# Reading a Helical Binder Against a DUF5710 Protein

The target is a DUF5710 domain-containing protein from Acetobacter pasteurianus.

Target sequence: MCEKQNLIEQKIIANVLVDNKKILFYLDLFSERCFSTDLHNDIAEIIYKKILSKELADPINLIEDFKRLETLKNNGGTKYIAEILLSIKDDYMNKLDIKYPSIENLKRIYLSVPYNEKDIVKYLGAKWDGYAKIWYVPSNVDPNLFSRWFTITEDKTNKS

Starting binder sequence: DLLDRLLSKTDFSDFTEEERKELFMVYIIQLYLAAQGDEKKFKEYFKNVSKKYNPKVREELESAYEELLREIRENQ

Computed backbone of the complex, before any changes:
Amino acid sequence: MCEKQNLIEQKIIANVLVDNKKILFYLDLFSERCFSTDLHNDIAEIIYKKILSKELADPINLIEDFKRLETLKNNGGTKYIAEILLSIKDDYMNKLDIKYPSIENLKRIYLSVPYNEKDIVKYLGAKWDGYAKIWYVPSNVDPNLFSRWFTITEDKTNKS
Amino acid sequence: DLLDRLLSKTDFSDFTEEERKELFMVYIIQLYLAAQGDEKKFKEYFKNVSKKYNPKVREELESAYEELLREIRENQ
Repeated sequence: MCEKQNLIEQKIIANVLVDNKKILFYLDLFSERCFSTDLHNDIAEIIYKKILSKELADPINLIEDFKRLETLKNNGGTKYIAEILLSIKDDYMNKLDIKYPSIENLKRIYLSVPYNEKDIVKYLGAKWDGYAKIWYVPSNVDPNLFSRWFTITEDKTNKS
Repeated sequence: DLLDRLLSKTDFSDFTEEERKELFMVYIIQLYLAAQGDEKKFKEYFKNVSKKYNPKVREELESAYEELLREIRENQ
């Protein structure tokens, strides 16, 4: 997983843990397992279920659920929850304005796909954005499979 | 209030000493985030919380507080 993607996901999870109302900005991520890893999706599912039960979903209320989570045990347990919280140490926790790009925007890698290759990218798991009229790699698919179709225009990609 | 819930869970359950230590660290991090990363505010919040508790709890809080400050300063 890209280190930048992992950090963005950590920040989103941390923001919801410290202010449960922020889940409304990321509801699809939490409710439909749209994070990039099973670790983050398992953590998010615990958070989502607690909020659905109308209970406060913070690390203390969730600790027994986190303790039983095998993917978390295998990735540092409670130390990883601390790492998640520390990811926003330089940010203002209680603001509703989102400093981070939408996870959907970061998780979508847009592709330049010739029409005669559309069936290949579809088979590999790319999806069509009907609004933007462009193919993209969704968050649950390995973007390295699509490297020859990445958009490489200076206007769209990097300021290096 | 959050610390009272932590104490309730770890005093009467099968949490290990290491797990309890990690939960105190989670609490101290949340206190630091409430201070918005301002070390002066963080120190003030920590002092106000720690004086409410017995010496054993205060020692656990102090251990986590010093560890977090060390980690923050090493990564700056």

Every structure and every outcome below is computed by modelling the complex and judging its interface; none is measured.

## 1. Round one: L6I + I29L

What happens when two greasy side chains on the binder are reshaped but stay greasy? In the template, L6 on helix 1 packs against the target's I60, while I29 on helix 2 sits against the target's A82, L85 and L86.

Prediction: the pair is computed to be strongly unfavorable, and the template stays as it is. The model settles on no trustworthy pose, so new contacts cannot be read. Both swaps keep the hydrophobic character and change only the branching, so shape may matter here, though the pair cannot say at which position.

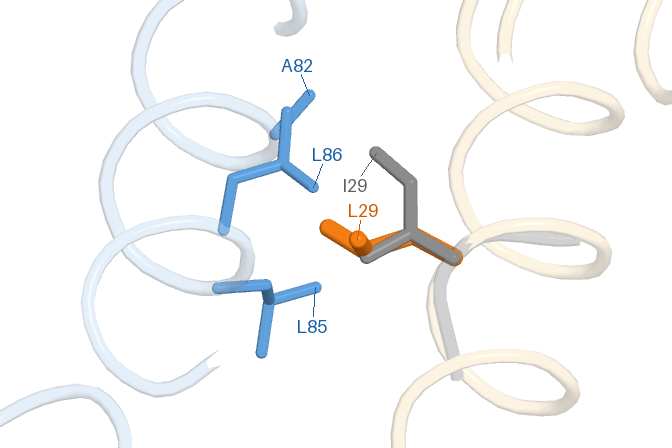
Close-up of I29L laid onto the earlier design's pose, with the old side chain gray, the new one orange, and the target's A82, L85 and L86 blue. Here and below, any dashes link polar atoms that lie close in one sampled model; the text counts only contacts that most of the models share.

## 2. Round two: L2S + F15M

Can the binder's first helix and the loop after it take smaller or more flexible side chains? L2 packs on the target's I60, and F15, in the loop, lies against the target's E64 and K67.

Prediction: this double mutation ranks far lower, and the template is kept. No reliable placement emerges. Serine is small and polar, a likely poor partner for an isoleucine, but F15M changes at the same time and the blame cannot be divided.

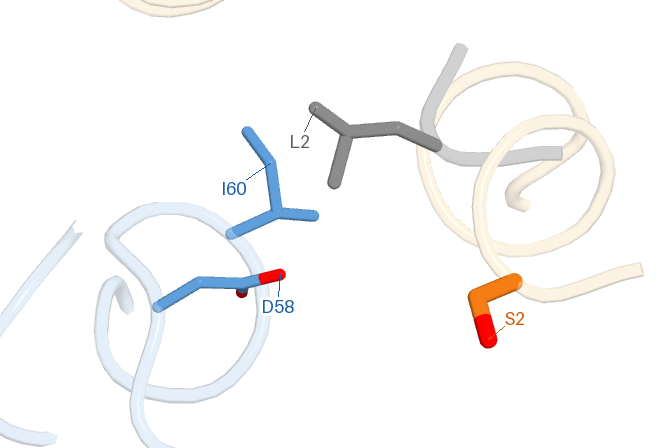
Close-up of L2S laid onto the earlier design's pose, near the target's D58 and I60.

## 3. Round three: L33Y

What if a leucine in the middle of the contact surface becomes a tyrosine? The binder's L33, on helix 2, packs on the target's L85, I88, K89 and M93.

Prediction: computed binding goes down sharply, and L33 stays in the template. The modelled complex is too uncertain to list contacts for Y33. Tyrosine is bulkier and carries a polar hydroxyl, which may not be accommodated with these particular neighbors. Since this mutation is made alone, the result belongs to it, at least in this sequence.

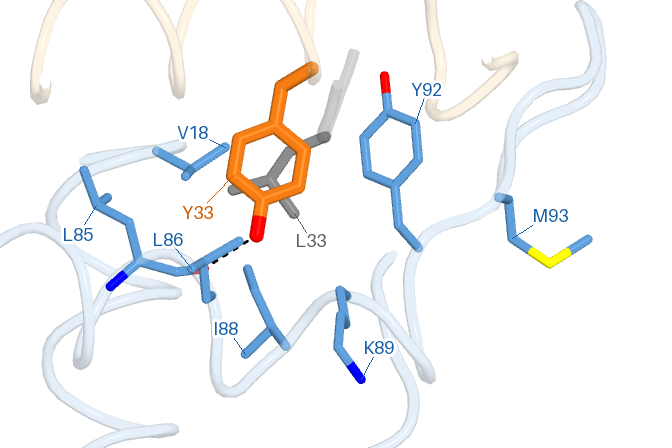
Close-up of L33Y beside the target's V18, L85, L86, I88, K89, Y92 and M93.

## 4. Round four: L6A + E22R

Does it matter if one contact is trimmed and another has its charge reversed? L6 packs on the target's I60; E22, on helix 2, packs on the target's T78 and K79.

Prediction: the pair is predicted to diminish binding by a wide margin, so neither mutation is carried forward. Again there is no dependable pose. Alanine offers less surface to I60, and arginine brings a positive charge toward the positive K79; either could hurt, and the round does not separate them.

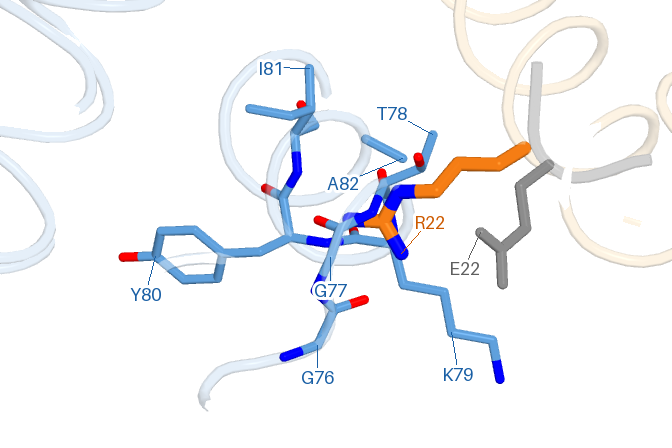
Close-up of E22R laid onto the earlier design's pose, near the target's G76 to A82.

## 5. Round five: Y32K + L68F

Could a lysine replace an aromatic ring, while a leucine elsewhere grows into one? Y32 on helix 2 packs on the target's K89, and L68 on helix 4 packs on the target's L86.

Prediction: the combination ranks far lower, leaving the template untouched. The binder's position becomes unclear in the model. K32 would place like charge near K89, a plausible problem, but the larger F68 may contribute too.

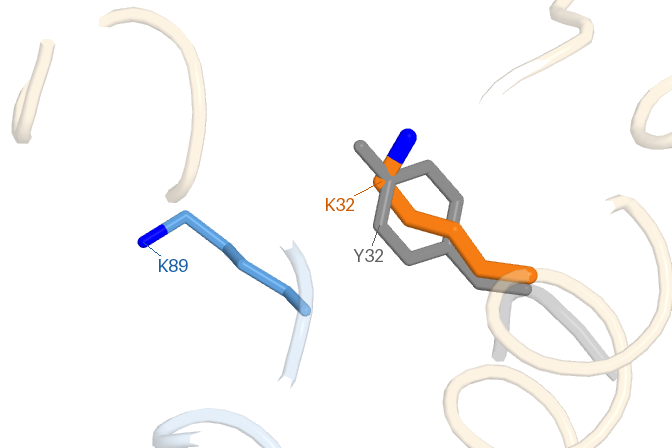
Close-up of Y32K laid onto the earlier design's pose, near the target's K89.

## 6. Round six: E22D

What does shortening an acidic side chain by one carbon do? E22 packs on the target's T78 and K79, and D22 would keep the negative charge.

Prediction: this single mutation is computed to be favorable, and D22 enters the template. It packs on the same two residues, T78 and K79. The negative charge still suits K79, but that was already true of glutamate, so the listed contacts do not explain the gain.

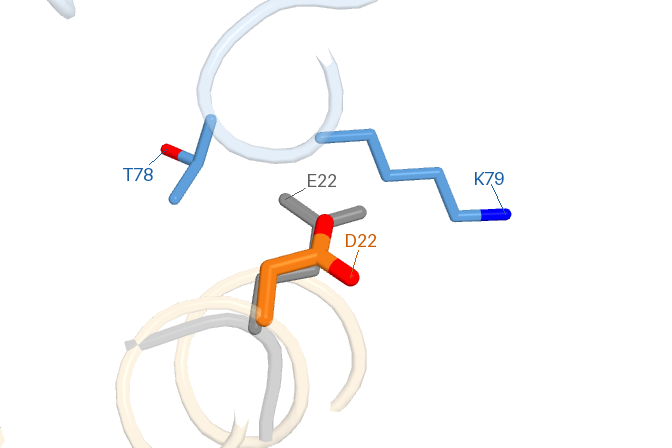
Close-up of E22D beside the target's T78 and K79.

## 7. Round seven: L68E + E71M

On helix 4, what if a greasy residue turns acidic while an acidic one turns greasy? L68 packs on the target's L86, and E71 only grazes that same residue.

Prediction: binding is predicted to diminish greatly, and both original residues remain. No firm arrangement is found. A charged E68 is a likely mismatch for the hydrophobic L86, though the part played by M71 stays unknown.

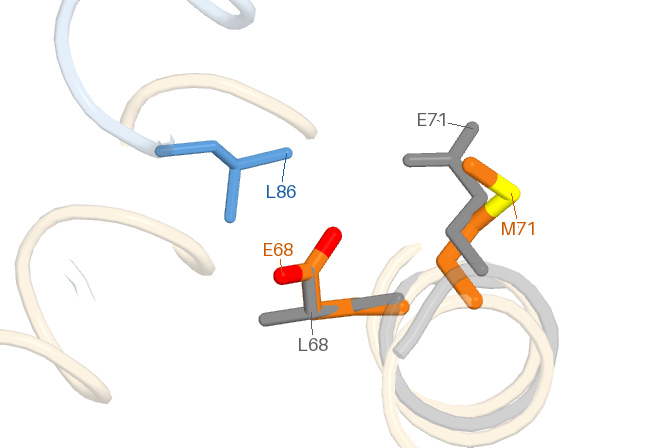
Close-up of L68E and E71M laid onto the earlier design's pose, near the target's L86.

## 8. Round eight: L2V + R5M

Can helix 1 do without its arginine if a nearby leucine is also trimmed? L2 packs on the target's I60; R5 forms a salt bridge with the target's D58 and a hydrogen bond to N61.

Prediction: computed binding goes down by a large amount, and the template holds. The model cannot place this variant with confidence. Methionine has no charge to pair with D58, which may be costly, but the smaller V2 changes alongside it.

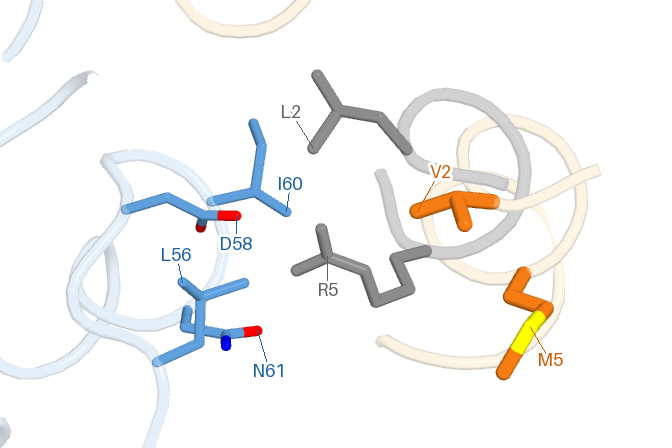
Close-up of R5M and L2V laid onto the earlier design's pose, near the target's L56, D58, I60 and N61.

## 9. Round nine: R5T + K9T

What if both positive residues on this face of helix 1 become threonine? R5 has its salt bridge with the target's D58 and hydrogen bond to N61, while K9 packs on the target's I60.

Prediction: the pair is computed to be very unfavorable, and R5 and K9 stay. Contacts for the threonines cannot be trusted. Both side chains are shorter and uncharged, so lost reach and lost charge are reasonable suspects, with no way to rank the two positions.

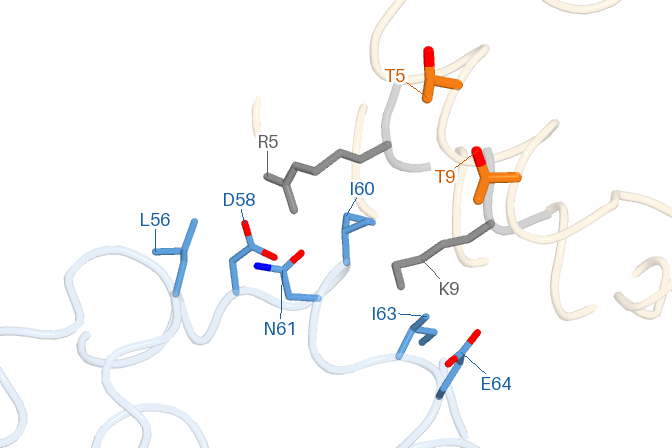
Close-up of R5T and K9T laid onto the earlier design's pose, near the target's L56, D58, I60, N61, I63 and E64.

## 10. Round ten: D14K

If a residue touches the target through its backbone, is its side chain free to change? The backbone of D14, in the loop, hydrogen-bonds to the target's K67.

Prediction: the mutation ranks lower, and D14 is retained. The backbone hydrogen bond survives, yet the surroundings shift: K9 gives up packing on I60 and gains a hydrogen bond to N61, and F15 no longer packs on I63. A positive K14 near the positive K67 is probably unwelcome.

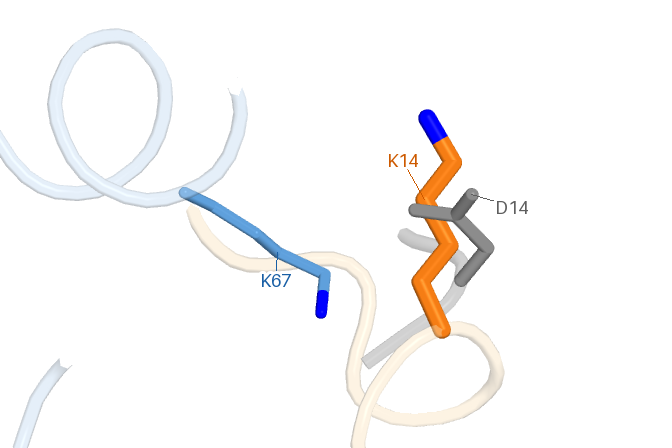
Close-up of D14K beside the target's K67.

## 11. Round eleven: D22Q + L23R

Can two neighbors on helix 2 trade charge and grease for other polar groups? D22 packs on the target's T78 and K79, and L23 packs on the target's I63.

Prediction: the double mutation is predicted to diminish binding heavily, so the template is unchanged. No credible pose results. Q22 lacks the negative charge facing K79, and R23 puts a charged group where a hydrophobic one met I63; both are possible causes.

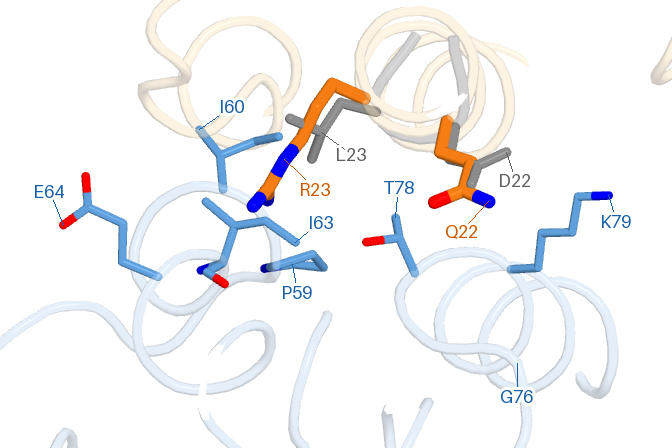
Close-up of L23R and D22Q laid onto the earlier design's pose, near the target's P59, I60, I63, E64, G76, T78 and K79.

## 12. Round twelve: E19Y + Q30I

Might more hydrophobic surface on helix 2 make up for a lost charge? E19 packs on the target's K67 and forms a salt bridge with it; Q30 packs on the target's P59.

Prediction: the pair ranks far lower, and E19 and Q30 stay. The modelled interface is not reliable enough to read. Tyrosine cannot replace glutamate's charge opposite K67, a likely loss, while the effect of I30 is hidden within the pair.

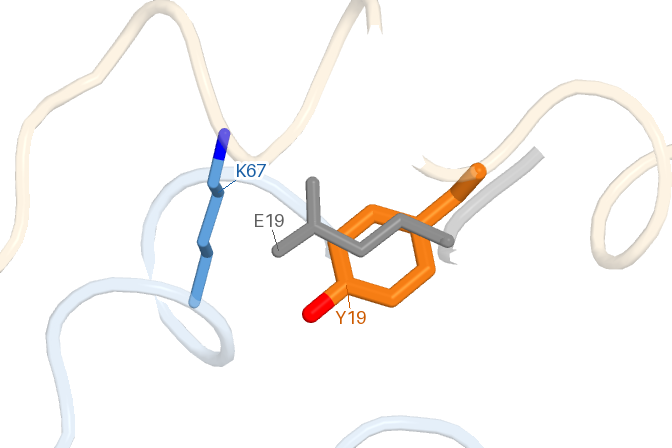
Close-up of E19Y laid onto the earlier design's pose, near the target's K67.

## 13. Round thirteen: Y27F + L33Y

Does L33Y, seen in round three, fare the same with a companion and with D22 in place? Y27, on helix 2, has no steady contact with the target. L33 now packs on the target's L85, I88 and K89.

Prediction: the pair is predicted to boost binding, and both mutations join the template. Y33 packs on V18, I88, K89 and Y92, and its side chain hydrogen-bonds to the backbone of L85 and K89. D22 gains hydrogen bonds to T78 and to K79's backbone, and V26 now packs on L85. Tyrosine's mix of ring and hydroxyl plausibly suits this spot, but only in context: the same mutation fails in round three, and whether F27 or D22 makes the difference is untested.

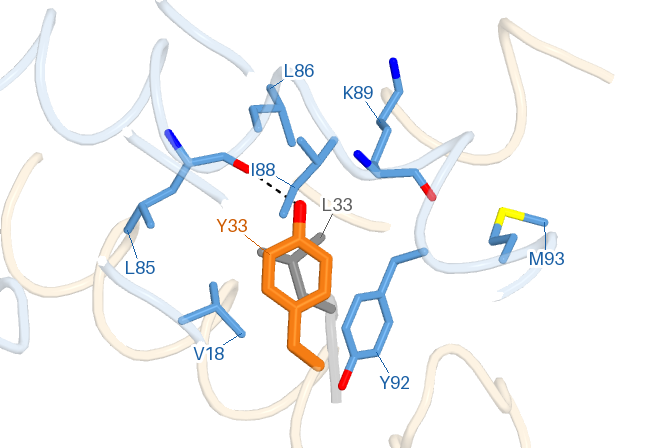
Close-up of L33Y beside the target's V18, L85, L86, I88, K89, Y92 and M93.

## 14. Round fourteen: V26I + Q36G

What does one extra carbon do in a hydrophobic patch, when a loop residue is stripped back as well? V26 on helix 2 packs on the target's P59, A82 and L85; Q36 just brushes the target's Y92.

Prediction: computed binding goes up, and I26 and G36 are carried forward. I26 keeps all three partners and adds I81, while G36 lightly meets Y92 and K95. The larger hydrophobic side chain probably fills the patch better, though G36 may share the credit.

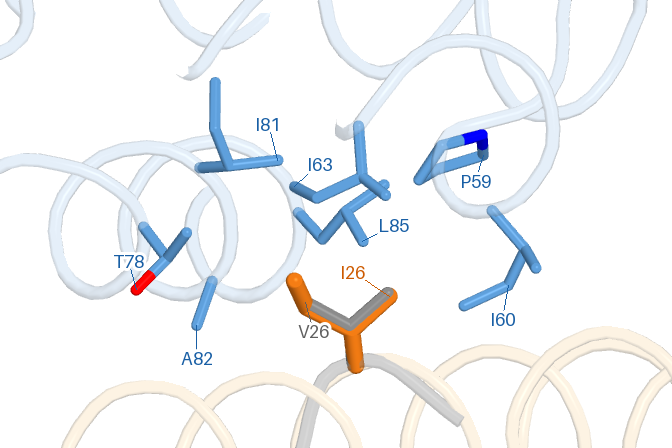
Close-up of V26I beside the target's P59, I60, I63, T78, I81, A82 and L85.

## 15. Round fifteen: R5L + Q30F

Can added grease pay for a lost salt bridge? R5 still pairs with the target's D58 and hydrogen-bonds to N61, and Q30 packs on the target's P59.

Prediction: the pair is computed to be unfavorable, and the template keeps R5 and Q30. F30 does reach V18, D58 and P59, but L5 makes only faint contact with D58, I60 and N61. Elsewhere, F27 gains I60 and I72 gains M93, while L2 loses I60 and N75 loses K89. Losing arginine's charge opposite D58 may outweigh the new packing.

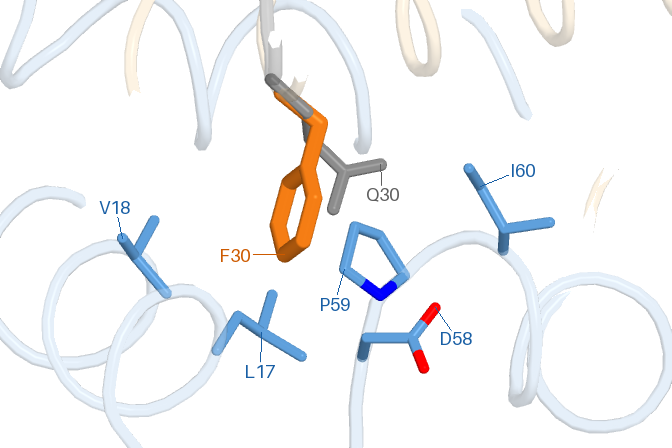
Close-up of Q30F beside the target's L17, V18, D58, P59 and I60.

## 16. Round sixteen: F15Y + I29F

What if one aromatic gains a hydroxyl and an isoleucine becomes an aromatic? F15 packs on the target's I63 and K67, and I29 on the target's L85 and L86.

Prediction: this ranks far lower, and neither mutation is kept. Y15 holds its packing and adds a hydrogen bond to E64; F29 packs on L85, I88 and K89 but leaves L86. Meanwhile K9 loses both its packing on I60 and its salt bridge with E64, and Q30 loses P59. The bulk of F29 may disturb the fit, but the pair does not prove it.

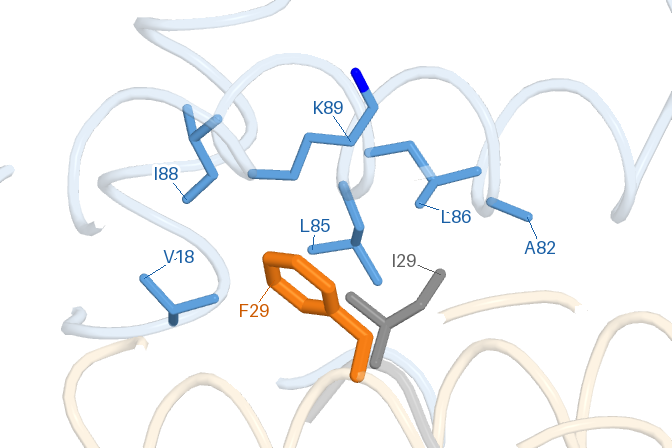
Close-up of I29F beside the target's V18, A82, L85, L86, I88 and K89.

## 17. Round seventeen: L6A + E71G

How much do two modest contacts on separate helices matter? L6 packs on the target's I60, and E71, on helix 4, now packs on the target's L86.

Prediction: the double mutation is predicted to diminish binding severely, and the template stands. The model loses any convincing pose. Both replacements remove side-chain surface, which is the simplest suspect, with the shares unknown.

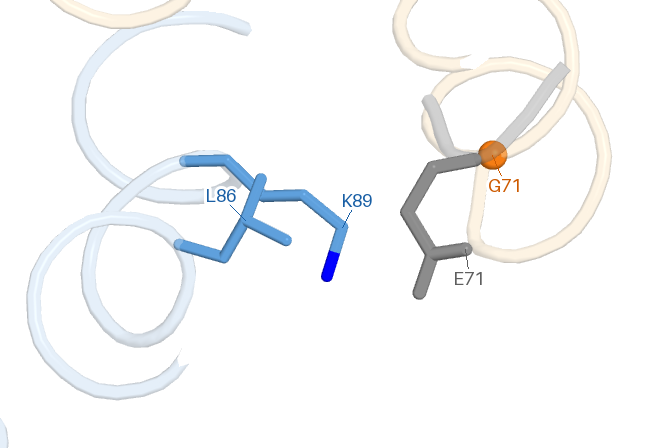
Close-up of E71G laid onto the earlier design's pose, near the target's L86 and K89.

## 18. Round eighteen: L6M + Y32F

Can L6 change without shrinking, and can Y32 give up its hydroxyl? L6 packs on the target's I60, while Y32 now has only slight contact with the target's K89.

Prediction: the pair is computed to be favorable, and M6 and F32 enter the template. M6 still packs on I60, and F32 packs on M93. Y33 also gains L85 and I72 gains M93, while N75 loses K89. A purely hydrophobic ring likely suits M93, but M6 arrives with it, so the gain is shared.

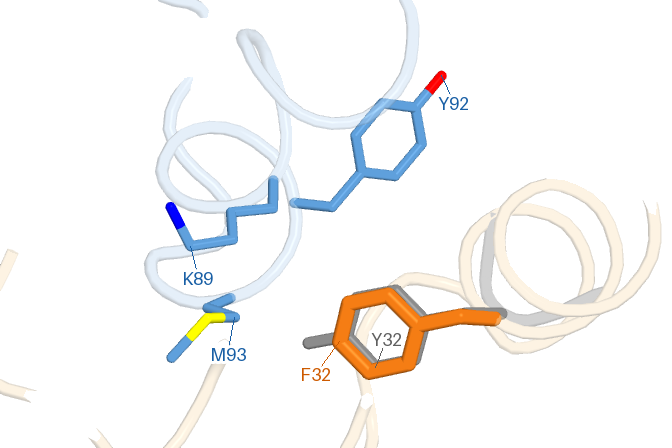
Close-up of Y32F beside the target's K89, Y92 and M93.

## What this target wants from a binder

The last template is the best design overall, and it ranks far above the start. It carries L6M, E22D, V26I, Y27F, Y32F, L33Y and Q36G.

Final binder sequence: DLLDRMLSKTDFSDFTEEERKDLFMIFIIQLFYAAGGDEKKFKEYFKNVSKKYNPKVREELESAYEELLREIRENQ

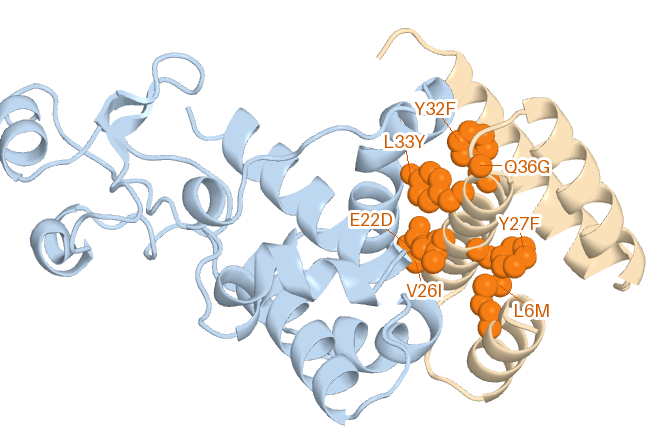
The whole final complex, target pale blue and binder pale orange, with side chains that differ from the start shown as orange spheres.

The predictions favor a hydrophobic core on helix 2. Position 26 does well with isoleucine against P59, I81, A82 and L85, and position 29 keeps isoleucine, since both leucine and phenylalanine appear only in losing pairs. Position 33 favors tyrosine, but only in the later sequence. Position 32 favors phenylalanine near M93; lysine there falls in a losing pair.

Around this core, charge should answer charge. The predictions favor R5 opposite D58, E19 opposite K67, and a short acid at 22 beside T78 and K79. Every replacement tried for R5 ranks lower, always with a partner mutation. At position 14, lysine alone is enough to lower the ranking, so added positive charge near K67 is best avoided.

On helix 1, I60 favors hydrophobic company: leucine at 2, and methionine at 6, where alanine and isoleucine sit in losing pairs. On helix 4, changes at 68 and 71 also fail only in pairs, so the cautious choice is to leave both alone.

Whether any of these designs truly binds remains unknown; these lessons describe what the predictions favor.